A nanobody against a Rhodospirillaceae HPt domain

The target is an HPt (histidine phosphotransfer) domain-containing protein from a Rhodospirillaceae bacterium. The binder is a 124-residue nanobody, numbered sequentially rather than by an antibody scheme.

Target sequence: MWSSGRLEMDKITMANDPQDLSQKLAHLQAKYIAQFESRFDNITAALELLQGQNSLEDKAEGLKTLEYLTHKLAGSGATYGFPEITLAAKKIERACLQIKKTGQTLSTKDYDQLVLLVQDLAEAKPEN

Starting nanobody: QVQLQESGGGLEQAGDSLRLSCAASGLTLSRSVMGWFRQAPGKEREFVAYIIFFINSTYYTNSVKGRFTISRDNAKNTVYLQMNSLKPEDTAVYYCARIRNLRLVNSGDGADYWGQGTQVTVSS

Here is the predicted structure of the unmutated complex.
């Protein structure tokens, strides 16, 4: 790619500098992981609201919050190179939606399932 | 690879106390559901207690409630079982494990990584 078509190549080259794009992607990935940690803390707080001794109102709020936060994680995980986070978050979101659609009170079985899906989400985050 | 290693077992008299430790490598316990199980001679392995590290939640089998306490140390990547008021029926090999299905804990089929076990013997 030489001087022929230089103006077109300059525009493409400036927009697609591999080193600049690599640095920008690494920055976005670090920001996503930092947001993941904060959102995971909020996910565990929502999960605590689902414990059996809590009121029906608290459980409904916990379920709504859990659905919302996992929806947000699923929406961008794969884009930033974390497809396992997207997959794990989608499973939690789907479980929350299914529980909500039945209109039933959260069962012990539902709670146990959500706990283990949250464990899966935690393990989907890269260690490094 | 995941390794779980129990320690702290020994010979005790009824009424004594003992603390078991389970140190993990290759697995971040702060992100895990961890349990203690035990197997007495000639018996099936049975569930003792679990802890959900990432929330404030523990659960105990009825025979150990009020006597045993499961706890964590995130900095040491370690789970503990404090066993107070020991009884001869607590004699068993004690195992720690990572739990993957809370509905199957009674049989142990809900766990995917196991330690090698530590012997606890309680004499009358």
């Amino acid at each position: 790619m030489w001087s022929s078509g230089r103006l077109e190549m300059d525009k493409i080259t400036m927009a697609n500098d591999p080193q600049d794009l690599s640095q920008k992607l690494a920055h976005l990935q670090a920001k996503y992981i930092a947001q993941f940690e904060s959102r995971f803390d909020n996910i565990t707080a929502a999960l605590e609201l689902l414990q059996g001794q809590n009121s029906l109102e608290d459980k409904a709020e916990g379920l709504k919050t859990l659905e919302y936060l996992t929806h947000k994680l699923a929406g961008s995980g794969a884009t930033y190179g974390f497809p396992e986070i997207t997959l794990a978050a989608k499973k939690i979101e789907r479980a929350c939606l299914q529980i909500k659609k039945t209109g039933q009170t959260l069962s012990t079985k539902d709670y146990d399932q959500l706990v283990l899906l949250v464990q899966d989400l935690a393990e989907a985050k890269p260690e490094n | 690879q995941v390794q779980l290693q129990e320690s702290g077992g020994g010979l005790e008299q009824a009424g004594d106390s003992l603390r078991l430790s389970c140190a993990a490598s290759g697995l971040t316990l702060s992100r895990s559901v961890m349990g203690w199980f035990r197997q007495a001679p000639g018996k099936e392995r049975e569930f003792v207690a679990y802890i959900i590290f990432f929330i404030n939640s523990t659960y105990y089998t009825n025979s150990v409630k009020g006597r045993f306490t499961i706890s964590r140390d995130n900095a040491k990547n370690t789970v503990y079982l404090q066993m107070n008021s020991l009884k001869p029926e607590d004699t068993a090999v004690y195992y720690c494990a990572r739990i993957r299905n809370l509905r199957l804990v009674n049989s142990g089929d809900g766990a995917d990584y196991w330690g090698q076990g530590t012997q606890v013997t309680v004499s009358s």

The site is mostly helical, spanning the target's Phe36 to Gln51 and Tyr111 to Glu127, with hydrophobic residues such as Phe40, Leu47 and Val115 among several acidic ones. All structures and binding changes here are computational predictions, not experimental observations. Each mutant is built on and compared with the current lead, initially the starting nanobody.

1. V33Q/F54Q/R98L is predicted to weaken binding greatly, and no reliable complex emerges. In the lead, the binder's Phe54 lies against the target's Phe40, Thr44, Leu47, Val115, Val118 and Gln119, its Val33 contacts Gln119, and its Arg98 forms a salt bridge with Glu123. Glutamine probably suits the largely hydrophobic patch poorly, and leucine cannot form the bridge, but the effects cannot be separated.

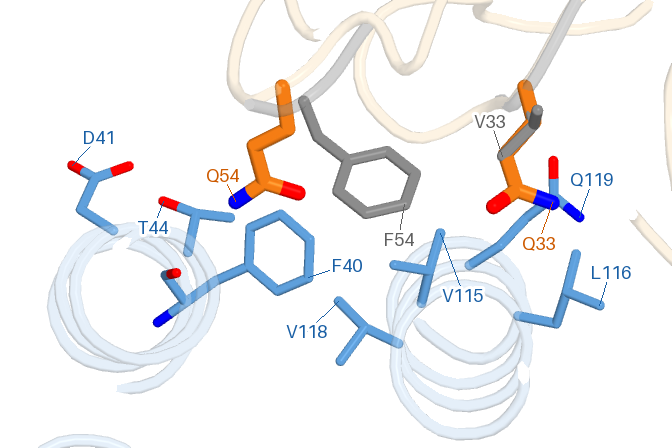
F54Q and V33Q, laid onto the earlier pose near target Phe40, Val115 and Gln119, with old side chains gray, new ones orange and target residues blue. Each close-up shows one of several predicted models, with close polar atoms joined by dashes; the text goes by what most predictions agree on, which may be fewer bonds.

2. I55R/R98G is computed to be strongly unfavorable, leaving the binding mode uncertain. The binder's Ile55 rests on the target's Thr44, Leu47 and Glu48. Arginine could in principle pair with Glu48, but it gives up a compact hydrophobic side chain, while glycine at 98 removes the partner of target Glu123.

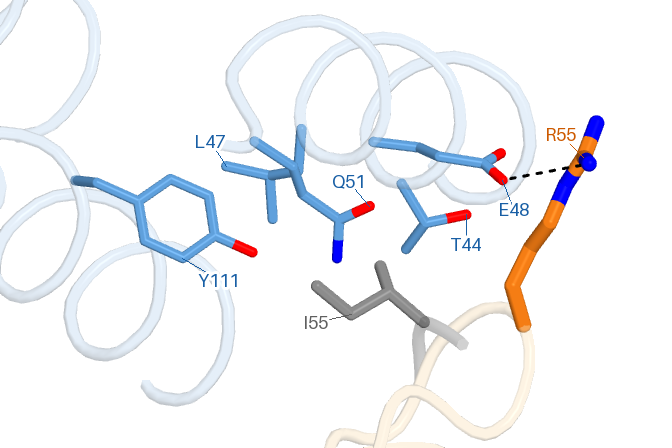
I55R beside target Thr44, Leu47 and Glu48.

3. With S57G/R100L/R103F, predicted affinity is much lower and the nanobody has no dependable placement. Binder Ser57 only grazes target Gln51, whereas Arg100 pairs with the target's Asp120 and Glu123, and Arg103 with Asp112. Replacing both CDR3 arginines with hydrophobic residues plausibly leaves those acids poorly compensated.

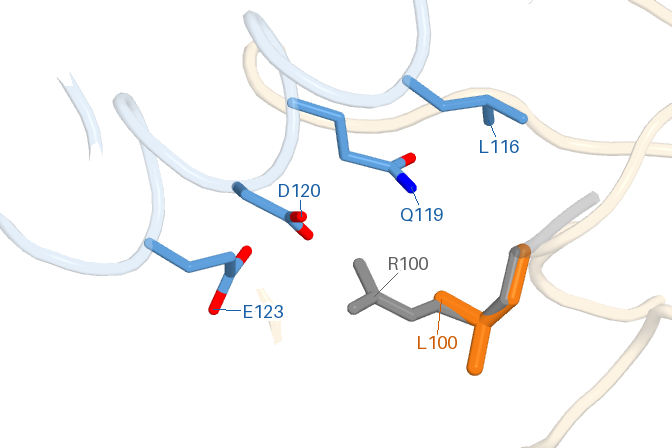
R100L near target Asp120 and Glu123.

4. I55L/L102Y is expected to help, and becomes the current lead. Binder Leu55 keeps the contact with target Leu47 and trades Thr44 and Glu48 for Val115, a more hydrophobic neighbor. Binder Tyr102 covers the target's Asp112, Val115 and Leu116 as leucine did, and adds a hydrogen bond to Asp112. Either change could outweigh the two losses elsewhere, the Val33 backbone hydrogen bond to target Gln119 and the Phe54 contact with target Leu47.

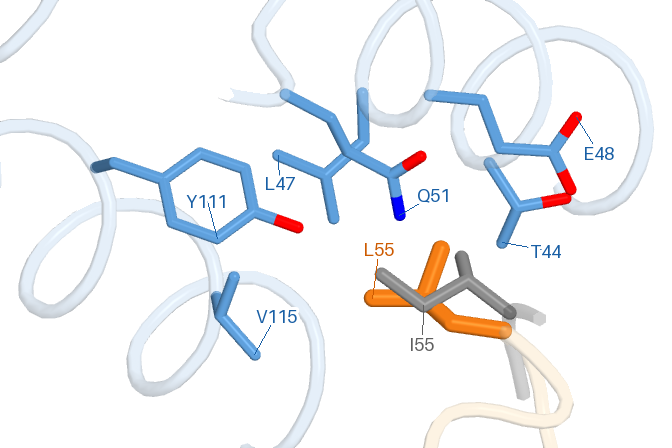
I55L among target Thr44, Leu47, Glu48 and Val115.

5. The modelled interface improves with R31H/S32Y/R103N, and all three mutations are carried forward. In the outgoing lead, binder Arg31 forms salt bridges with target Glu37 and Glu127 and hydrogen-bonds to the Ala122 backbone, but sits near the like charge of Lys125. His31 instead hydrogen-bonds to Glu37 and fits against Glu37, Phe40 and Ala122. Binder Tyr32 reaches target Gln119, where serine had no steady contact, while Asn103 gives up the salt bridge to target Asp112 and only brushes it.

The two contacts lost in mutant 4 return, and binder Arg100 gains a backbone hydrogen bond to target Gln119. Closer fit and less repulsion may together make up for the lost salt bridges.

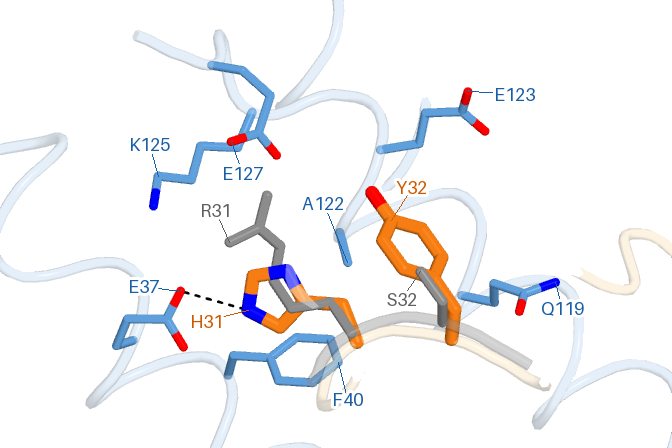
R31H and S32Y near target Glu37, Phe40, Gln119, Ala122 and Lys125.

6. F53L/G108L/A111S is predicted to strengthen binding, and takes over as the current lead. None of these binder positions touches the target steadily, before or after. Binder Tyr32 does gain a contact with target Ala122, so the mutations may adjust how the loops sit, but the contacts do not show how.

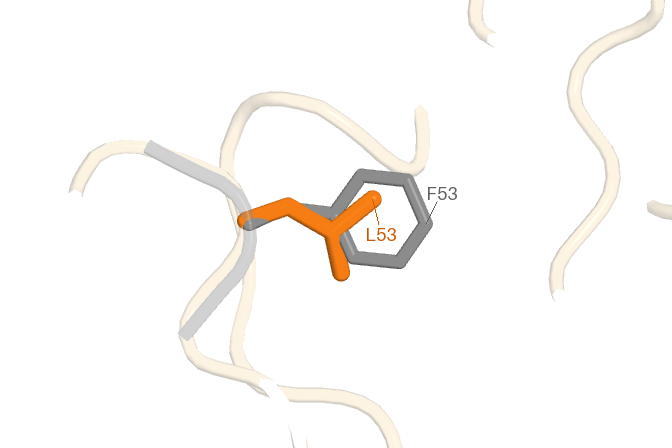
F53L, with no target residue close enough to be drawn.

7. Y32W/N103L is expected to hurt considerably. Tryptophan at binder position 32 touches the same target residues as tyrosine does in the lead: Gln119, Ala122 and Glu123. At 103, the lead's asparagine now hydrogen-bonds to target Asp112, and leucine can only lie against it. Binder His31 also stops packing against target Glu37. A nonpolar group beside the carboxylate may be costly, as may the bulkier ring.

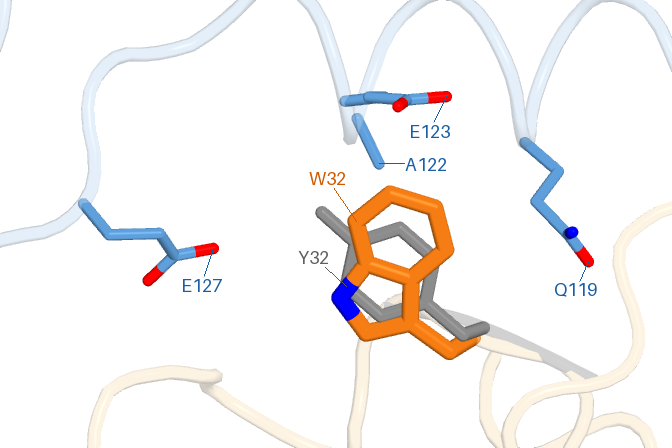
Y32W beside target Gln119, Ala122 and Glu123.

8. Predicted affinity is far lower for L55T/R98H, which finds no well-defined pose. Threonine is shorter and more polar than binder Leu55, which in the lead spans the target's Leu47, Glu48 and Val115. Histidine is shorter than Arg98 and mostly neutral, so it is unlikely to maintain the salt bridge to target Glu123.

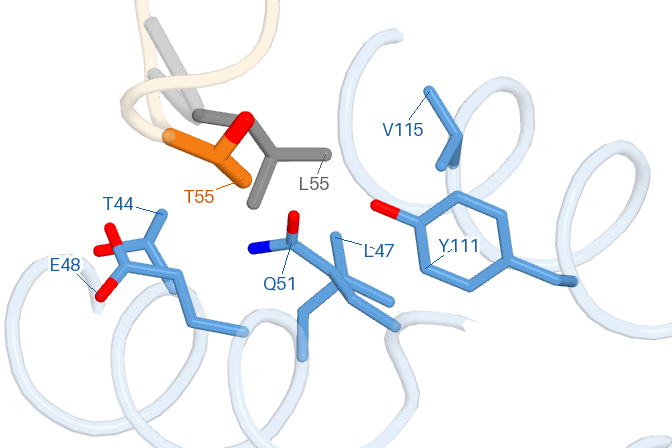
L55T near target Leu47, Glu48 and Val115.

9. The modelled interface deteriorates sharply with H31L/F54V, to the point that its geometry is uncertain. Leucine cannot reproduce the hydrogen bond from binder His31 to target Glu37. Valine keeps position 54 hydrophobic but is probably too small to stretch from target Phe40 to Val118 as the phenyl ring does.

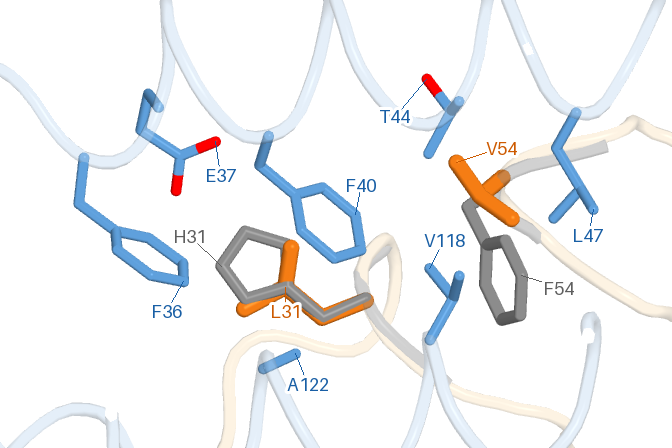
F54V and H31L, laid onto the earlier pose near target Glu37, Phe40, Leu47 and Val118.

10. G26Q/N101T is computed to be highly unfavorable. Binder position 26 loses its faint contact with target Glu127, and Thr101 only skims target Leu116, against which asparagine packs. Binder Arg98 gains a contact with target Gln119, but His31 loses its packing against Glu37 and Tyr32 loses Ala122 and Glu123. The loosening of CDR1 suggests a shift in loop shape, perhaps because glycine allows backbone angles that glutamine resists.

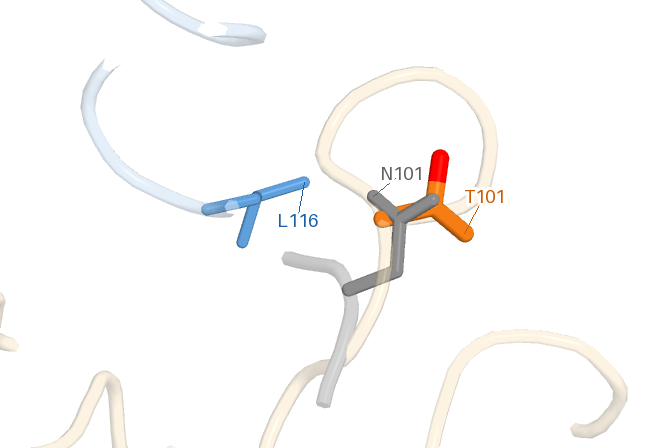
N101T beside target Leu116.

11. Y32K/I52Y is predicted to weaken binding severely, with no trustworthy arrangement of the two proteins. Lysine offers a charge near target Glu123 but removes the binder ring that covers Gln119, Ala122 and Glu123. Tyrosine may also be too large for the space where binder Ile52 meets target Val115.

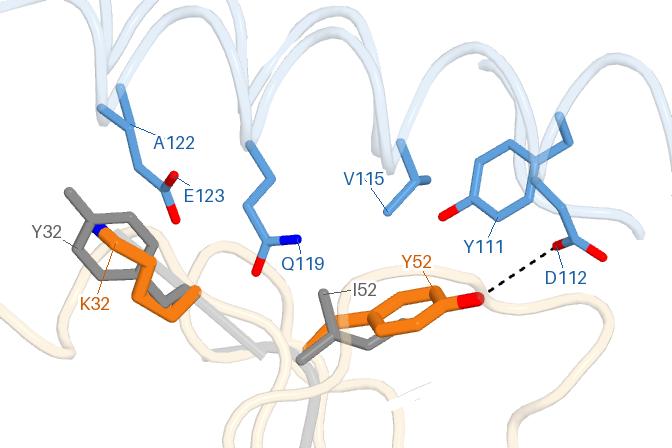
Y32K and I52Y near target Val115, Gln119, Ala122 and Glu123.

12. For G26S/Y102K/Y113K, predicted affinity is much lower. Binder positions 26 and 113 remain marginal contacts of target Glu127 and Glu123, respectively. Lys102 only grazes the target's Asp112, Gln113 and Leu116, losing tyrosine's hydrogen bond and packing, so opposite charge seems a poor substitute for fit here. Binder His31, Tyr32 and Leu55 lose packing against target Glu37, Ala122 and Val115, respectively. New contacts, including a salt bridge from binder Arg100 to target Asp120, evidently do not compensate.

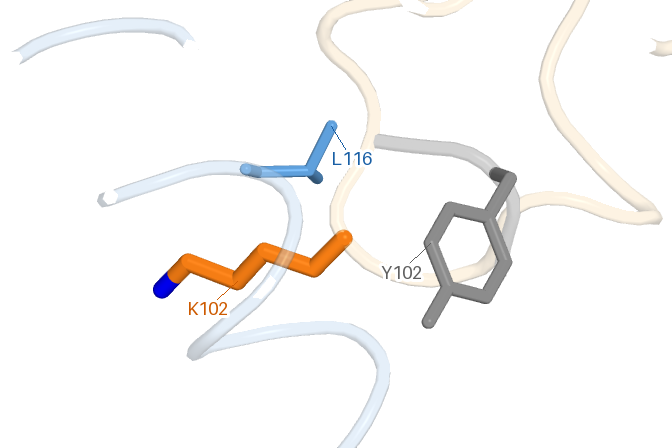
Y102K near target Leu116, with the old binder laid onto the new pose.

13. Y32F/R98Y is expected to hurt badly, and the complex cannot be placed with confidence. Phenylalanine keeps the ring at binder position 32 and drops only the hydroxyl, whereas tyrosine at 98 removes the charge facing target Glu123. The lost salt bridge is the likelier cause, although the hydroxyl is not tested alone.

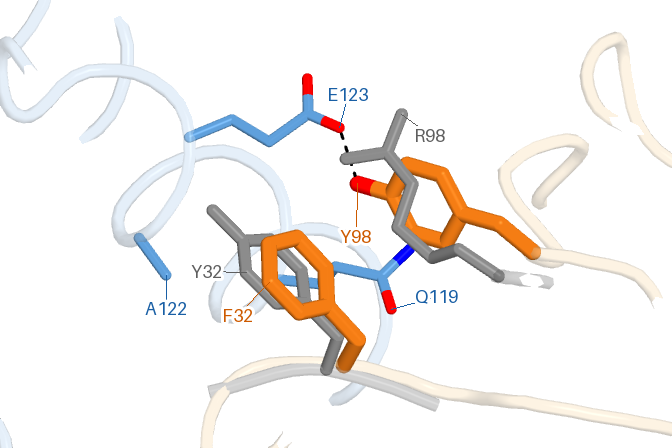
Y32F and R98Y near target Gln119, Ala122 and Glu123.

14. H31R/L55I, which restores two starting residues, is computed to be unfavorable. Binder Arg31 forms a salt bridge with target Glu37 and touches Phe40 and Ala122, but again lies near Lys125. Binder Ile55 keeps target Leu47 and Glu48 and misses Val115. Repulsion, the missing hydrophobic contact or both could account for the decline.

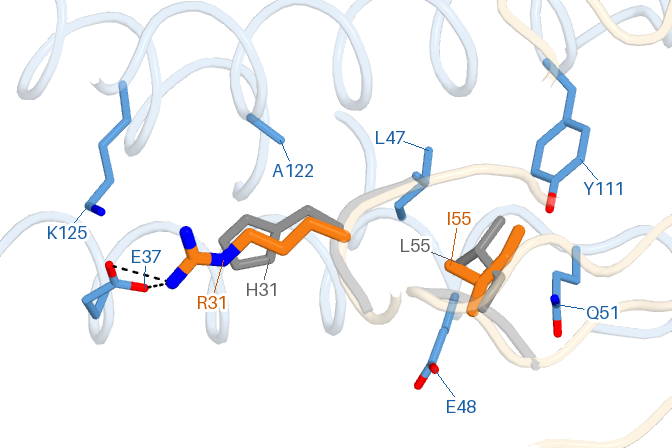
H31R and L55I near target Glu37, Leu47, Glu48, Ala122 and Lys125.

15. With H31P/L55I, the modelled interface deteriorates drastically and no stable pose is identified. This differs from mutant 14 only at binder position 31, so proline appears more damaging there than arginine. It cannot hydrogen-bond to target Glu37 as histidine does, and its rigid backbone may distort CDR1.

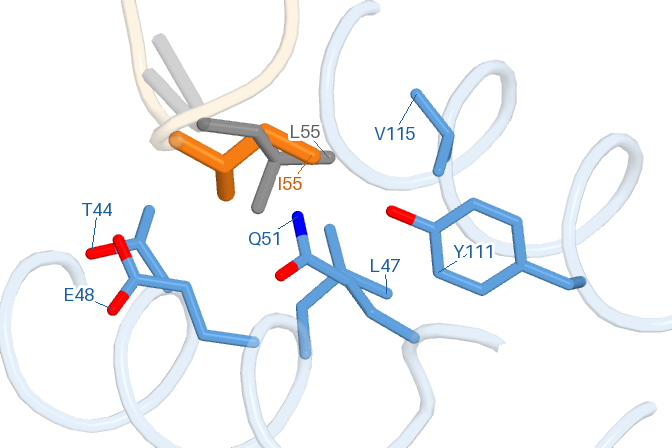
L55I among target Thr44, Leu47, Glu48 and Val115.

16. G26N/L55N is predicted to weaken binding substantially, leaving the nanobody's position in doubt. Asparagine at binder position 55 is close to leucine in size but presents a polar amide to target Leu47 and Val115. The loss of binder Gly26, which scarcely reaches target Glu127, may contribute through loop shape.

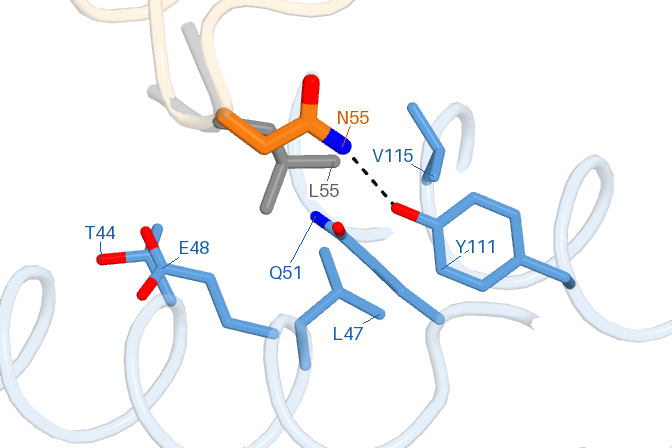
L55N near target Leu47, Glu48 and Val115.

17. G26A/L55K/Y102K is computed to be very unfavorable and gives no credible binding mode. Along with the change at binder Gly26, it replaces two residues that pack against target Val115 with flexible, charged ones. The target's Glu48 and Asp112 are nearby, but any attraction appears insufficient to offset the changes.

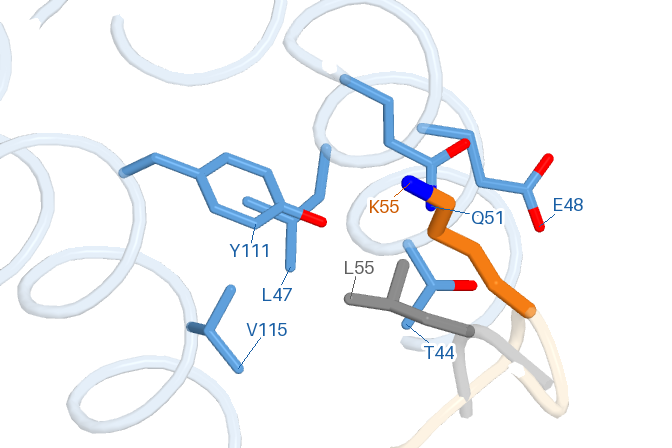
L55K, laid onto the earlier pose near target Leu47, Glu48 and Val115.

18. Predicted affinity is far lower with R98I/I99F/Y113F. Binder Ile98 has no steady target contact, so the salt bridge to Glu123 is gone, and Phe113 loses tyrosine's light touch on the same acid. Binder Phe99 retains the backbone hydrogen bond to target Gln119, but Arg100 loses its own. Among other shifts, binder Tyr32 gains a hydrogen bond to target Glu123 while losing Ala122, and Leu55 trades target Val115 for Thr44. The missing salt bridge is a plausible main cause.

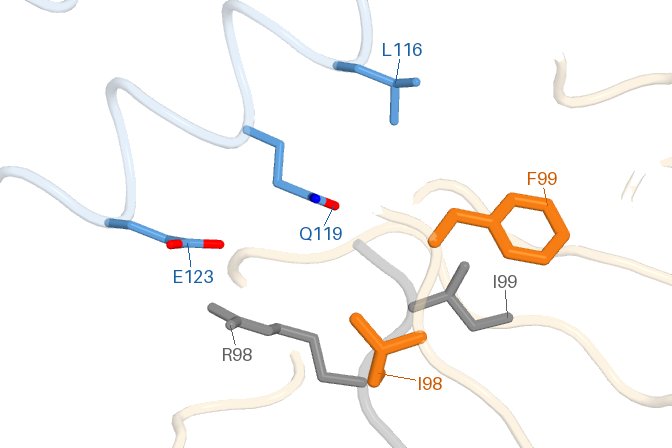
I99F and R98I near target Leu116, Gln119 and Glu123.

Mutant 6 is the best design overall, carrying R31H/S32Y/F53L/I55L/L102Y/R103N/G108L/A111S. Its predicted binding is far stronger than that of the starting nanobody, and its interface is modelled with confidence.

Final nanobody: QVQLQESGGGLEQAGDSLRLSCAASGLTLSHYVMGWFRQAPGKEREFVAYIILFLNSTYYTNSVKGRFTISRDNAKNTVYLQMNSLKPEDTAVYYCARIRNYNLVNSLDGSDYWGQGTQVTVSS

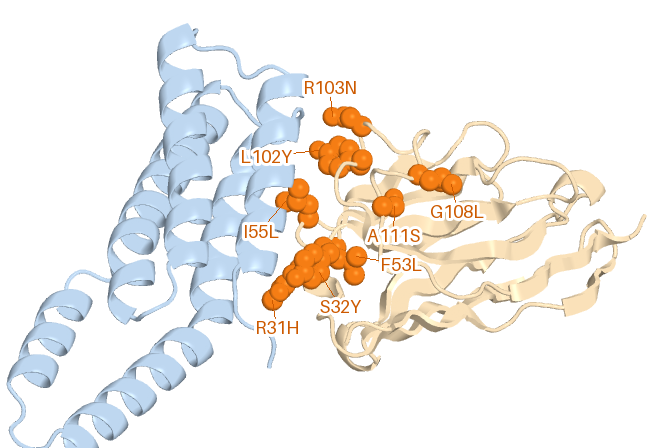
The final complex, with the target pale blue, the binder pale orange and side chains that differ from the start as orange spheres.

Since mutations always come in groups, preferences at single positions are inferences. The predictions favor hydrophobic coverage of the target's patch around Phe40, Leu47, Val115 and Val118, with a large ring at binder position 54, leucine at 55 and a compact aliphatic residue at 52. Beside that patch, target Gln119 takes backbone hydrogen bonds from binder residues 33, 99 and 100, and packs against Tyr32.

At the acidic rim, the predictions favor well-fitted polar partners: binder His31 for target Glu37, and Tyr102 and Asn103 for Asp112, with Tyr102 and Asn101 also covering Leu116. The charge most worth keeping appears to be binder Arg98, opposite target Glu123, as every mutant lacking it is predicted to bind far more weakly.

The predictions argue against shrinking binder position 54, placing polar or charged residues at 54 or 55, and exchanging the tyrosines at 32 and 102 for lysine merely because acids are near. They also disfavor leucine or proline at 31, arginine there beside target Lys125, and, more tentatively, any replacement of binder Gly26.